Biochemist: The target is a bacterial transcriptional regulator of the XRE family: MNKSRDTEEISPEARFIFGRNFRHARRAAELTQCDITRITGVMRGYISKVECGKVSISVDKMEVLANAVKVPLWKLLTPITSDDK

The starting antibody Fv, numbered sequentially along each chain, is: VH: EVQLVESGGGLVQPGGSLRLSCATSGYAFEKSTYHWMRQAPGKGLEWVAGINLFSDILSHNQRFMDRFTISVDKSTSTAYMQMNSLRAEDTAVYYCARTNFDLGENFDKPSNVWGQGTLVTVSS VL: DIQMTQSPSSLSASVGDRVTITCRASQDIDGDLNWYQQKPGKAPKLLIYYADNLQSGVPSRFSGSGSGTDYTLTISSLQPEDFATYYCQQSKGRPKTFGQGTKVEIK

The two are predicted to dock like this:
């Protein structure tokens, strides 16, 4: 039963903040999602979902991804004023 | 302000070699990806190779892999491309470009800077 | 390799015209597309990164849009200084690849 997990009226803001910030950091570092998989062992399909905010992600996996793009995790969790982009 | 200066181009005979240099200023050298692009006269742009200093990933366009080799010297903030076994079709302007990101105001905003290019002419 | 196809190859337009250049990728590039402007005798200049983000210092008459395989560069009101060749470029995969270019000529 997935309805309690999908209470979409309350969007998990941290998930979208991390996903957007990680995607931008990865792109700025000119790393493909496949490069991230090579560096981290995290599956490319999962990385894609994380970047789009479509999956929950553990703190441990967030730290692994942050290290791959050489940006501290706290920065990837910091809201940016232009948050819809 | 970051600037890229290519050098090492010139006239060379087929089968010859050249070493292109891309000197940069600034303290962000190691937070960067360096690329070599080329543009044959009157033609479009072609990516040749790149080195990502974040992850130490080298990538090459497979068309050039056996003849062109990229490297960096971190102590002089210089990227290089060794070009061997040159052919007439390698005649082009060769550009060095740098991409990095800034963790200050907005870490997701890439910096993209190209040099002015260095001409390589391979003539029989 | 991901092939990038630009259209048109060239165009002529008057100052003030709205100009649209399209770029189609041979596979989904997930918005990882840049637009460059190149004036004769000069190095390319980044205009748009990640499909729709305006590079700092680029006039607001330039905009990018698109997703998946289909992308568009728009110049809302063409100016004399916009005479140039425009290239799209994908970074989703390696090798990085460019479109063949679109030459914009101003009457």
């Amino acid at each position: 039963m997935n309805k309690s997990r999908d209470t979409e009226e309350i969007s998990p803001e941290a998930r979208f903040i991390f996903g957007r910030n990680f995607r931008h950091a990865r792109r700025a570092a000119e790393l493909t999602q496949c490069d991230i998989t090579r560096i981290t062992g995290v599956m490319r399909g999962y990385i894609s979902k994380v970047e789009c905010g479509k999956v929950s992600i553990s703190v441990d996996k967030m730290e692994v991804l942050a290290n791959a793009v050489k940006v501290p995790l706290w920065k990837l969790l910091t809201p940016i004023t232009s948050d819809d982009k | 302000e970051v600037q890229l200066v290519e050098s090492g181009g010139g006239l060379v005979q087929p089968g010859g070699s050249l070493r292109l240099s891309c000197a940069t200023s600034g303290y962000a050298f190691e937070k960067s990806t360096y690329h070599w692009m080329r543009q044959a006269p009157g033609k479009g742009l072609e990516w040749v190779a790149g080195i990502n200093l974040f992850s130490d990933i080298l990538s090459h366009n497979q068309r050039f892999m056996d003849r062109f080799t990229i490297s960096v010297d971190k102590s002089t903030s210089t990227a290089y491309m060794q070009m061997n076994s040159l052919r007439a079709e390698d005649t082009a302007v060769y550009y060095c470009a740098r991409t990095n990101f800034d963790l200050g105001e907005n870490f997701d905003k890439p910096s993209n800077v190209w040099g002015q290019g260095t001409l390589v002419t391979v003539s029989s | 390799d991901i092939q990038m196809t630009q259209s048109p190859s060239s165009l002529s337009a008057s100052v003030g015209d709205r100009v649209t250049i399209t770029c189609r990728a041979s596979q989904d590039i997930d918005g990882d597309l840049n637009w460059y402007q190149q004036k004769p005798g000069k190095a390319p200049k980044l205009l748009i990164y990640y499909a729709d983000n305006l590079q700092s210092g680029v006039p607001s008459r330039f905009s990018g849009s698109g997703s998946g395989t289909d992308y568009t560069l728009t110049i809302s009101s063409l100016q004399p200084e916009d005479f140039a060749t425009y290239y799209c470029q994908q970074s989703k995969g390696r090798p990085k690849t460019f479109g063949q270019g679109t030459k914009v000529e101003i009457k």

Structural biologist: All structures here, and all gains or losses in binding, are computed rather than measured.

Biochemist: What does N to Y at heavy-chain position 52 do?

Structural biologist: The mutant ranks lower. The asparagine hydrogen-bonds to the backbone of target A29, and a bulky ring may not fit there, though the tyrosine mutant cannot be placed reliably. The starting design remains the template, our best so far.

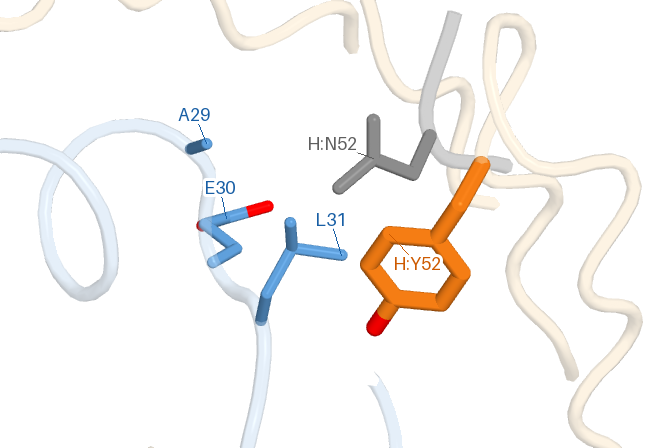
Heavy-chain position 52, with the old N in gray, the new Y in orange, and target A29, E30 and L31 in blue. Each close-up shows one of several predicted models, with close polar atoms joined by dashes; a bond that most other predictions lack is treated as absent in the text.

Biochemist: And S to P at light-chain position 91?

Structural biologist: The modelled interaction gets much weaker. Serine only grazes target T32, and the mutant's placement is uncertain, so contacts don't explain the drop. Proline may distort the loop.

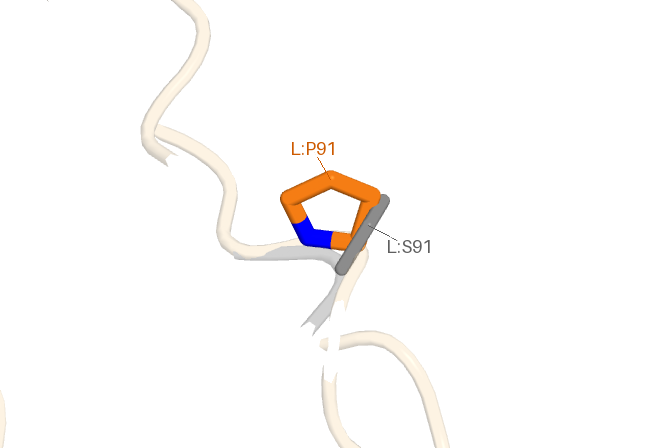
S to P at light-chain position 91, overlaid on the template's pose.

Biochemist: What about L to F at heavy-chain position 53, with D to E at light-chain position 52?

Structural biologist: The ranking is essentially unchanged. Neither position touches the target consistently, before or after, and neither replacement is kept.

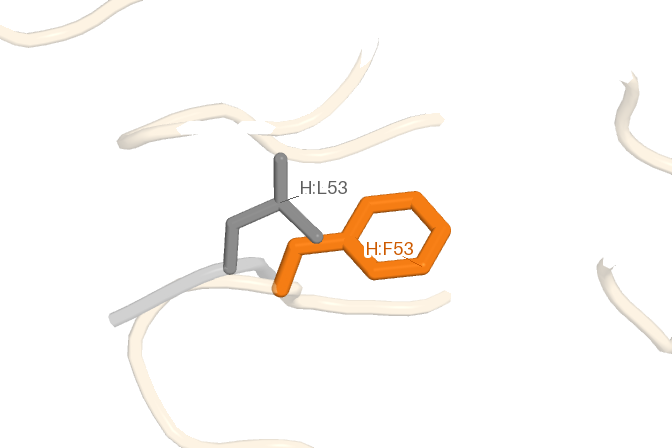
L to F at heavy-chain position 53.

Biochemist: Suppose it's L to Q at heavy-chain position 53, with D to Q at light-chain position 32?

Structural biologist: That ranks far lower. Heavy-chain L53 has no lasting contact, and light-chain D32 only brushes target R27. Losing a negative charge near that arginine could matter, but there is no dependable mutant structure, and either replacement may be responsible.

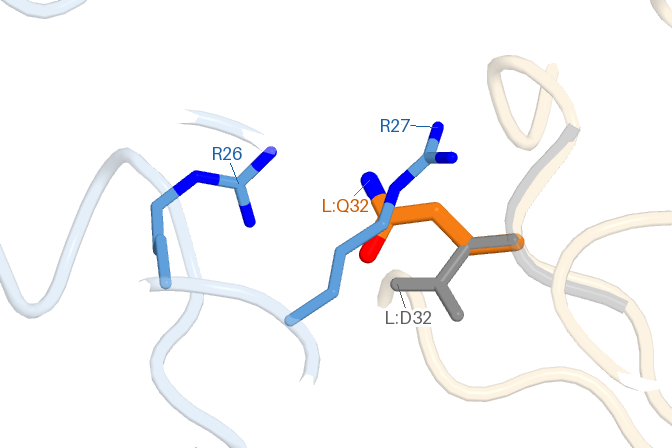
D to Q at light-chain position 32, overlaid on the template's pose beside target R26 and R27.

Biochemist: How does L to F at heavy-chain position 53 fare with K to G at light-chain position 96?

Structural biologist: It gives a far weaker modelled interaction. The lysine forms a salt bridge with target E30, which glycine cannot, and the mutant has no clear docking position. Since the phenylalanine seemed harmless earlier, the glycine is the likelier cause.

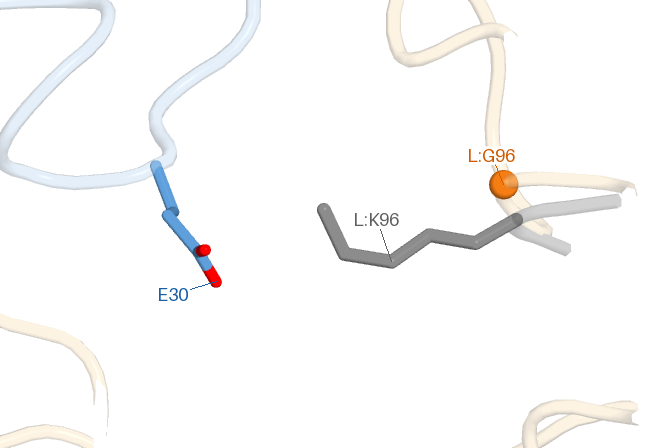
K to G at light-chain position 96, overlaid on the template's pose beside target E30.

Biochemist: Take two heavy-chain replacements, N to K at position 52 and N to L at position 106.

Structural biologist: This mutant ranks much lower, and its contacts are uncertain. Heavy-chain N106 has no regular partner, whereas N52 bonds to the backbone of target A29. I suspect lysine is too long for that role, though the pair can't be separated.

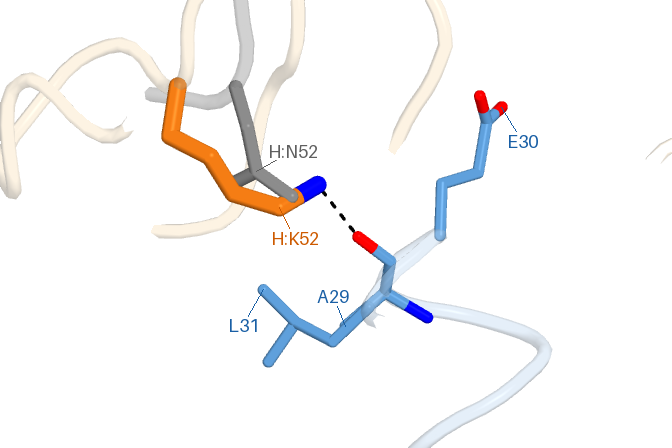
N to K at heavy-chain position 52, with target A29, E30 and L31.

Biochemist: What happens with K to R at light-chain position 96?

Structural biologist: The modelled interaction gets stronger, and this becomes the template. The local contacts don't explain it, since lysine's salt bridge to target E30 gives way to a marginal touch, although the positive charge stays. Gains elsewhere may help: heavy-chain I57 packs against target I39, and the backbone of heavy-chain G104 hydrogen-bonds to target K75.

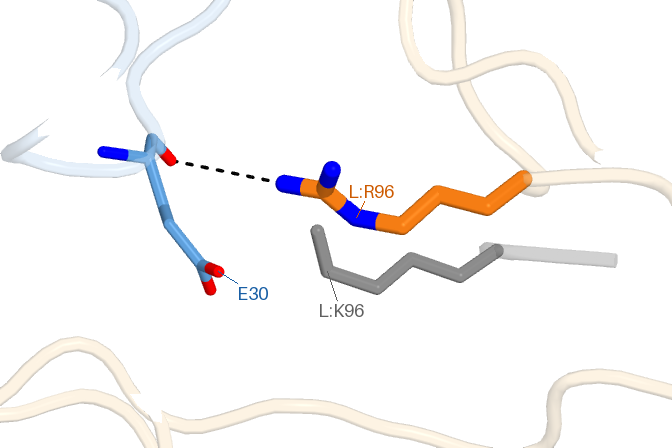
K to R at light-chain position 96, with target E30.

Biochemist: And F to I at heavy-chain position 107, with Y to L at light-chain position 50?

Structural biologist: Together they rank lower. The phenylalanine covers target N21, H24, A25, V71, K75 and L76, while isoleucine reaches only N21 and K75. Leucine rests against target R23, H24 and R27, but lacks tyrosine's hydrogen bonds to the R27 and A28 backbone. Light-chain D30 also loses a salt bridge to target R23. New contacts, including a bridge from heavy-chain D108 to target R20, apparently don't compensate.

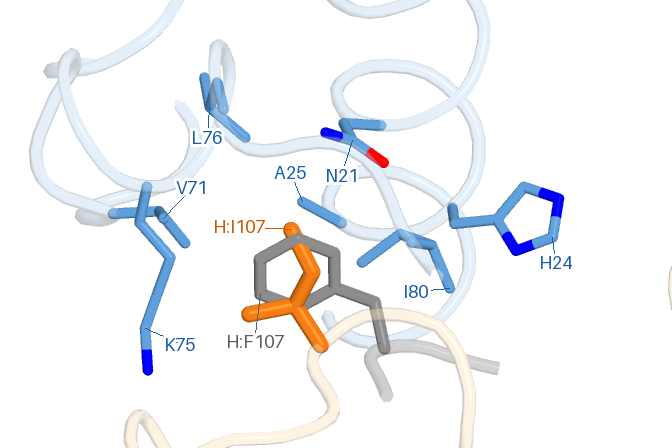
F to I at heavy-chain position 107, with target N21, H24, A25, V71, K75, L76 and I80.

Biochemist: What of D to G at heavy-chain position 108, with K to Y at light-chain position 92?

Structural biologist: It ranks about level, so the template stays. Tyrosine removes a positive charge near target R44, but glycine gives up aspartate's packing against target H24. Contacts with target I39 and R23 also go, so gains and losses may cancel.

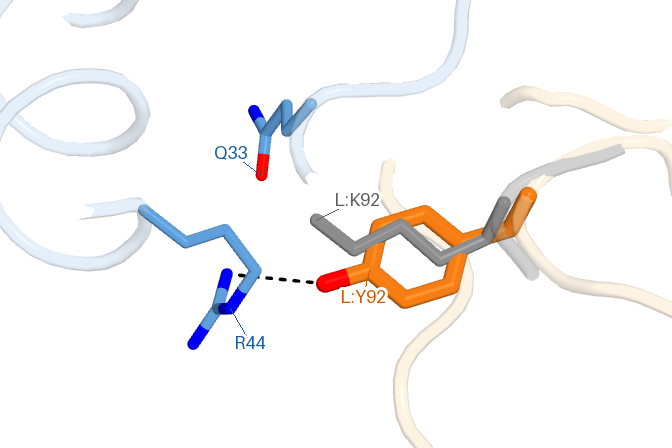
K to Y at light-chain position 92, with target Q33 and R44.

Biochemist: How about E to S at heavy-chain position 105, with G to S at light-chain position 93?

Structural biologist: The mutant ranks higher, and both serines join the template. Neither original residue has a steady contact. Now heavy-chain S105 grazes target K75 and light-chain S93 grazes target T32, while heavy-chain I57 leaves target I39. Such faint contacts don't explain the gain.

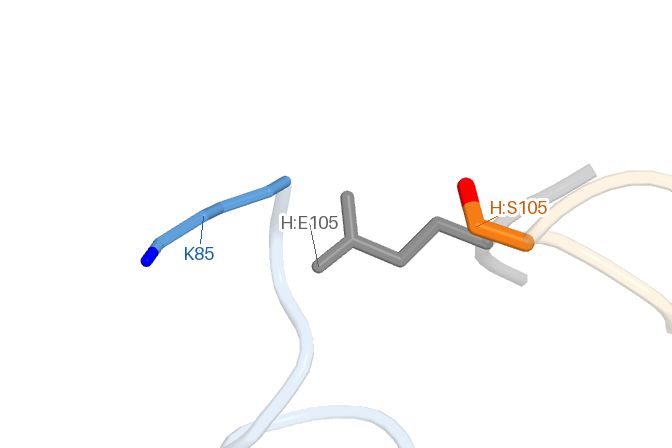
E to S at heavy-chain position 105, with target K85.

Biochemist: Consider N to V at heavy-chain position 52, with D to V at light-chain position 32.

Structural biologist: The modelled interaction becomes far weaker. The heavy-chain valine leans on target L31 but loses the bond to the A29 backbone. The light-chain valine loses the salt bridge that aspartate makes with target R27 in this template. Hydrogen bonds from heavy-chain T33 to target E30 and from the heavy-chain F54 backbone to target K70 vanish too. Hydrophobic contact seems a poor substitute for these polar links.

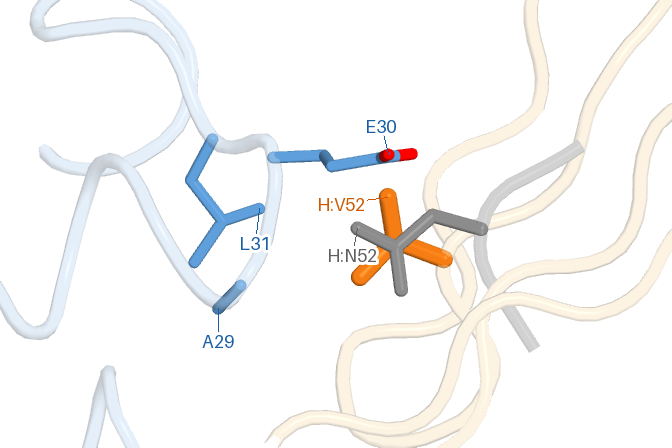
N to V at heavy-chain position 52, with target A29, E30 and L31.

Biochemist: What do S to F at position 55 and N to P at position 100 do, both in the heavy chain?

Structural biologist: They rank lower, and the antibody docks differently. The serine only skims target L31 and I39, whereas phenylalanine takes the patch that heavy-chain F107 covers in the template. Proline meets target D84, where the asparagine had no consistent partner.

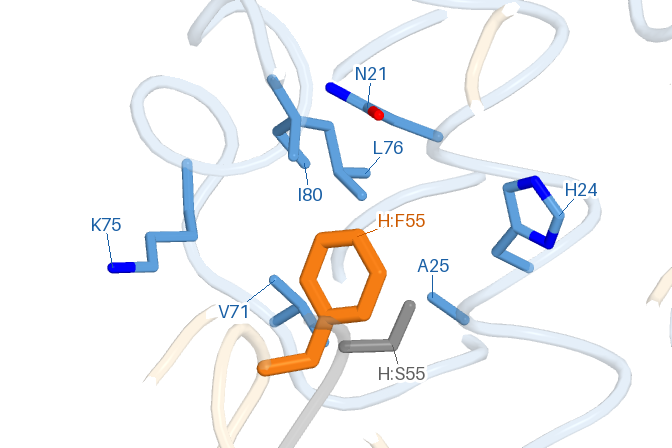
S to F at heavy-chain position 55, with the template overlaid on the new pose near target residues including H24, V71 and L76.

Biochemist: And in the light chain, D to Q at position 30 with K to Y at position 92?

Structural biologist: The modelled interaction gets stronger, and both are carried forward. Glutamine trades aspartate's salt bridge with target R23 for hydrogen bonds to R23, Q33 and S48, keeping the backbone bond to R27. Tyrosine trades lysine's hydrogen bond to target Q33 for one to R44. Neutral polar groups probably suit this mixed-charge surface, because the aspartate sat near target E51 and the lysine near target R44, each facing its own charge.

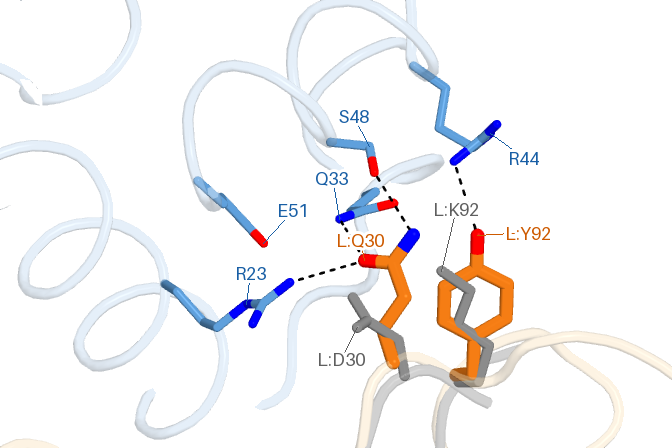
D to Q at light-chain position 30 and K to Y at position 92, with target R23, Q33, R44, S48 and E51.

Biochemist: What about S to F at heavy-chain position 55, with Q to D at light-chain position 30?

Structural biologist: That ranks lower. The antibody shifts again, with phenylalanine on the patch around target A25 and L76, away from serine's spot by L31. Glutamine's hydrogen bonds disappear, and aspartate finds no stable partner.

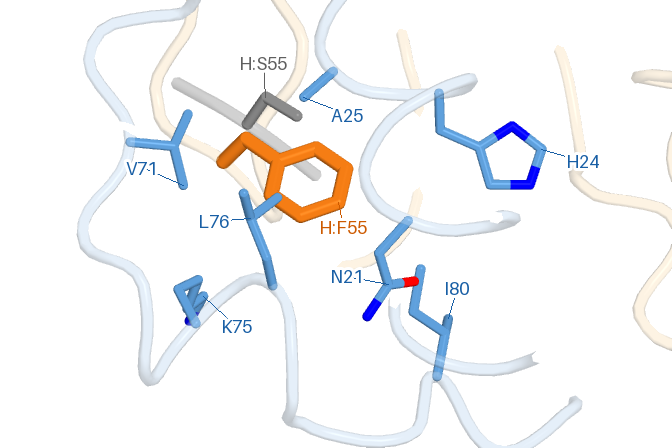
S to F at heavy-chain position 55, with the template overlaid on the new pose near target residues including A25, L76 and I80.

Biochemist: Suppose Q to D at light-chain position 30 comes with D to G at heavy-chain position 108?

Structural biologist: The result is a weaker modelled interaction. Light-chain D30 regains the bridge to target R23 but loses the bonds to Q33 and S48. Light-chain Y92 loses its bond to target R44, and heavy-chain L103 its packing against target V71. Heavy-chain position 108 makes little contact either way, so I suspect the lost glutamine.

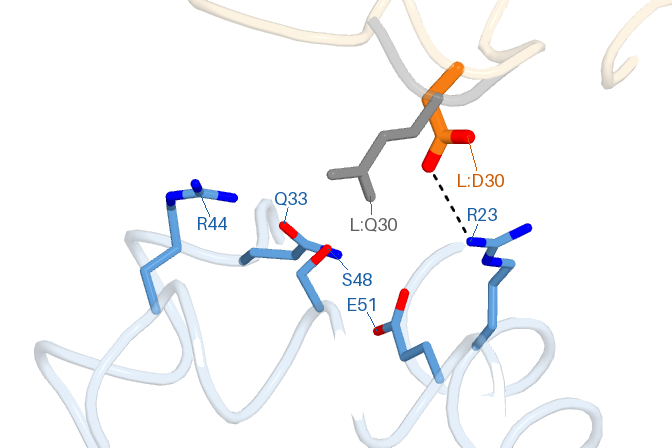
Q to D at light-chain position 30, with target R23, Q33, R44, S48 and E51.

Biochemist: And Q to S at light-chain position 30 alone?

Structural biologist: It ranks lower. The backbone bond to target R27 survives, but those to R23, Q33 and S48 go, and heavy-chain L103 again leaves target V71. Being neutral is apparently not enough without glutamine's reach.

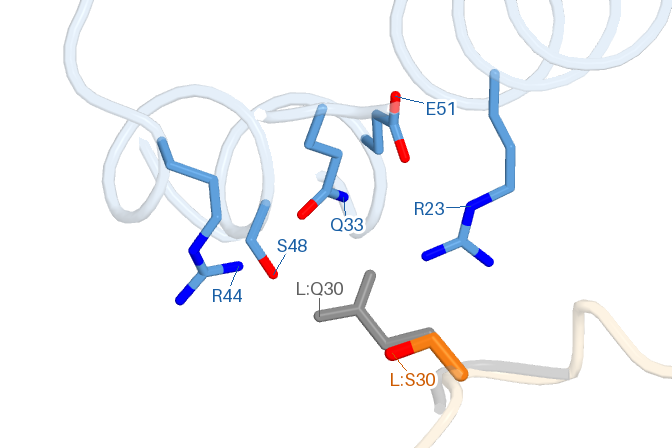
Q to S at light-chain position 30, with target R23, Q33, R44, S48 and E51.

Biochemist: How do the heavy-chain replacements S to F at position 55 and K to I at position 109 fare?

Structural biologist: The modelled interaction weakens. Neither lysine nor isoleucine engages the target steadily, while phenylalanine again settles around target A25 and L76 in an altered pose. Every mutant with heavy-chain F55 does this, suggesting that it competes with F107 for that patch.

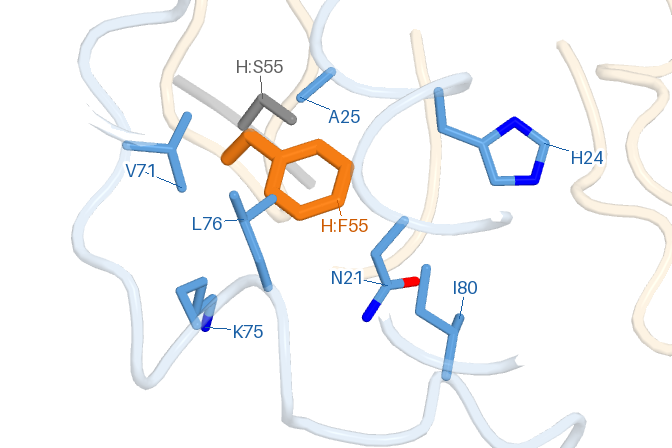
S to F at heavy-chain position 55, with the template overlaid on the new pose near target residues including N21, A25 and L76.

Biochemist: Which design is best overall?

Structural biologist: The template carrying heavy-chain S105 and light-chain Q30, Y92, S93 and R96. It ranks far higher than the start, with moderate confidence in its predicted interface: VH: EVQLVESGGGLVQPGGSLRLSCATSGYAFEKSTYHWMRQAPGKGLEWVAGINLFSDILSHNQRFMDRFTISVDKSTSTAYMQMNSLRAEDTAVYYCARTNFDLGSNFDKPSNVWGQGTLVTVSS VL: DIQMTQSPSSLSASVGDRVTITCRASQDIQGDLNWYQQKPGKAPKLLIYYADNLQSGVPSRFSGSGSGTDYTLTISSLQPEDFATYYCQQSYSRPRTFGQGTKVEIK

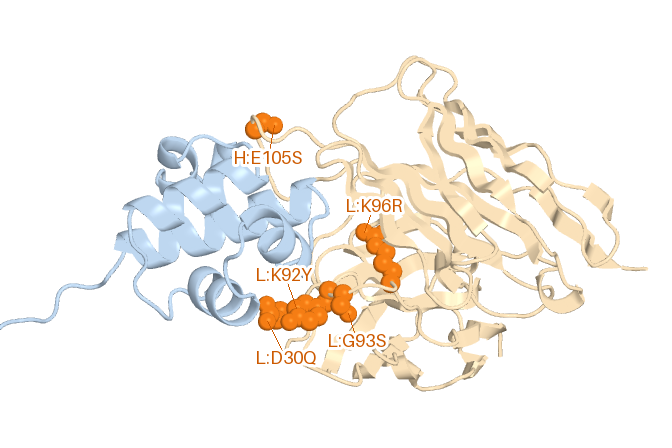
The final complex, with the target pale blue, the antibody pale orange, and side chains that differ from the start as orange spheres.

Biochemist: So what does this target want from a binder?

Structural biologist: The predictions favor a polar pocket around target E30, with hydrogen bonds from heavy-chain T33, H35 and T99 and a positive charge, preferably arginine, at light-chain position 96. Beside it, they favor a compact asparagine at heavy-chain position 52, bonding to the target backbone.

Large hydrophobic side chains supply the packing. Heavy-chain F107 covers the patch around target A25 and L76, while heavy-chain F54, F101 and L103, none of them varied, lie against target A28, A29 and V69 to V71.

Light-chain D32 and Y50 hold target R27, and light-chain R94 pairs with target D35. Where the target's charges are mixed, the predictions prefer long, neutral hydrogen-bonding groups, namely light-chain Q30 and Y92. They argue against proline at light-chain position 91, phenylalanine at heavy-chain position 55, and trading polar anchors for hydrophobic ones.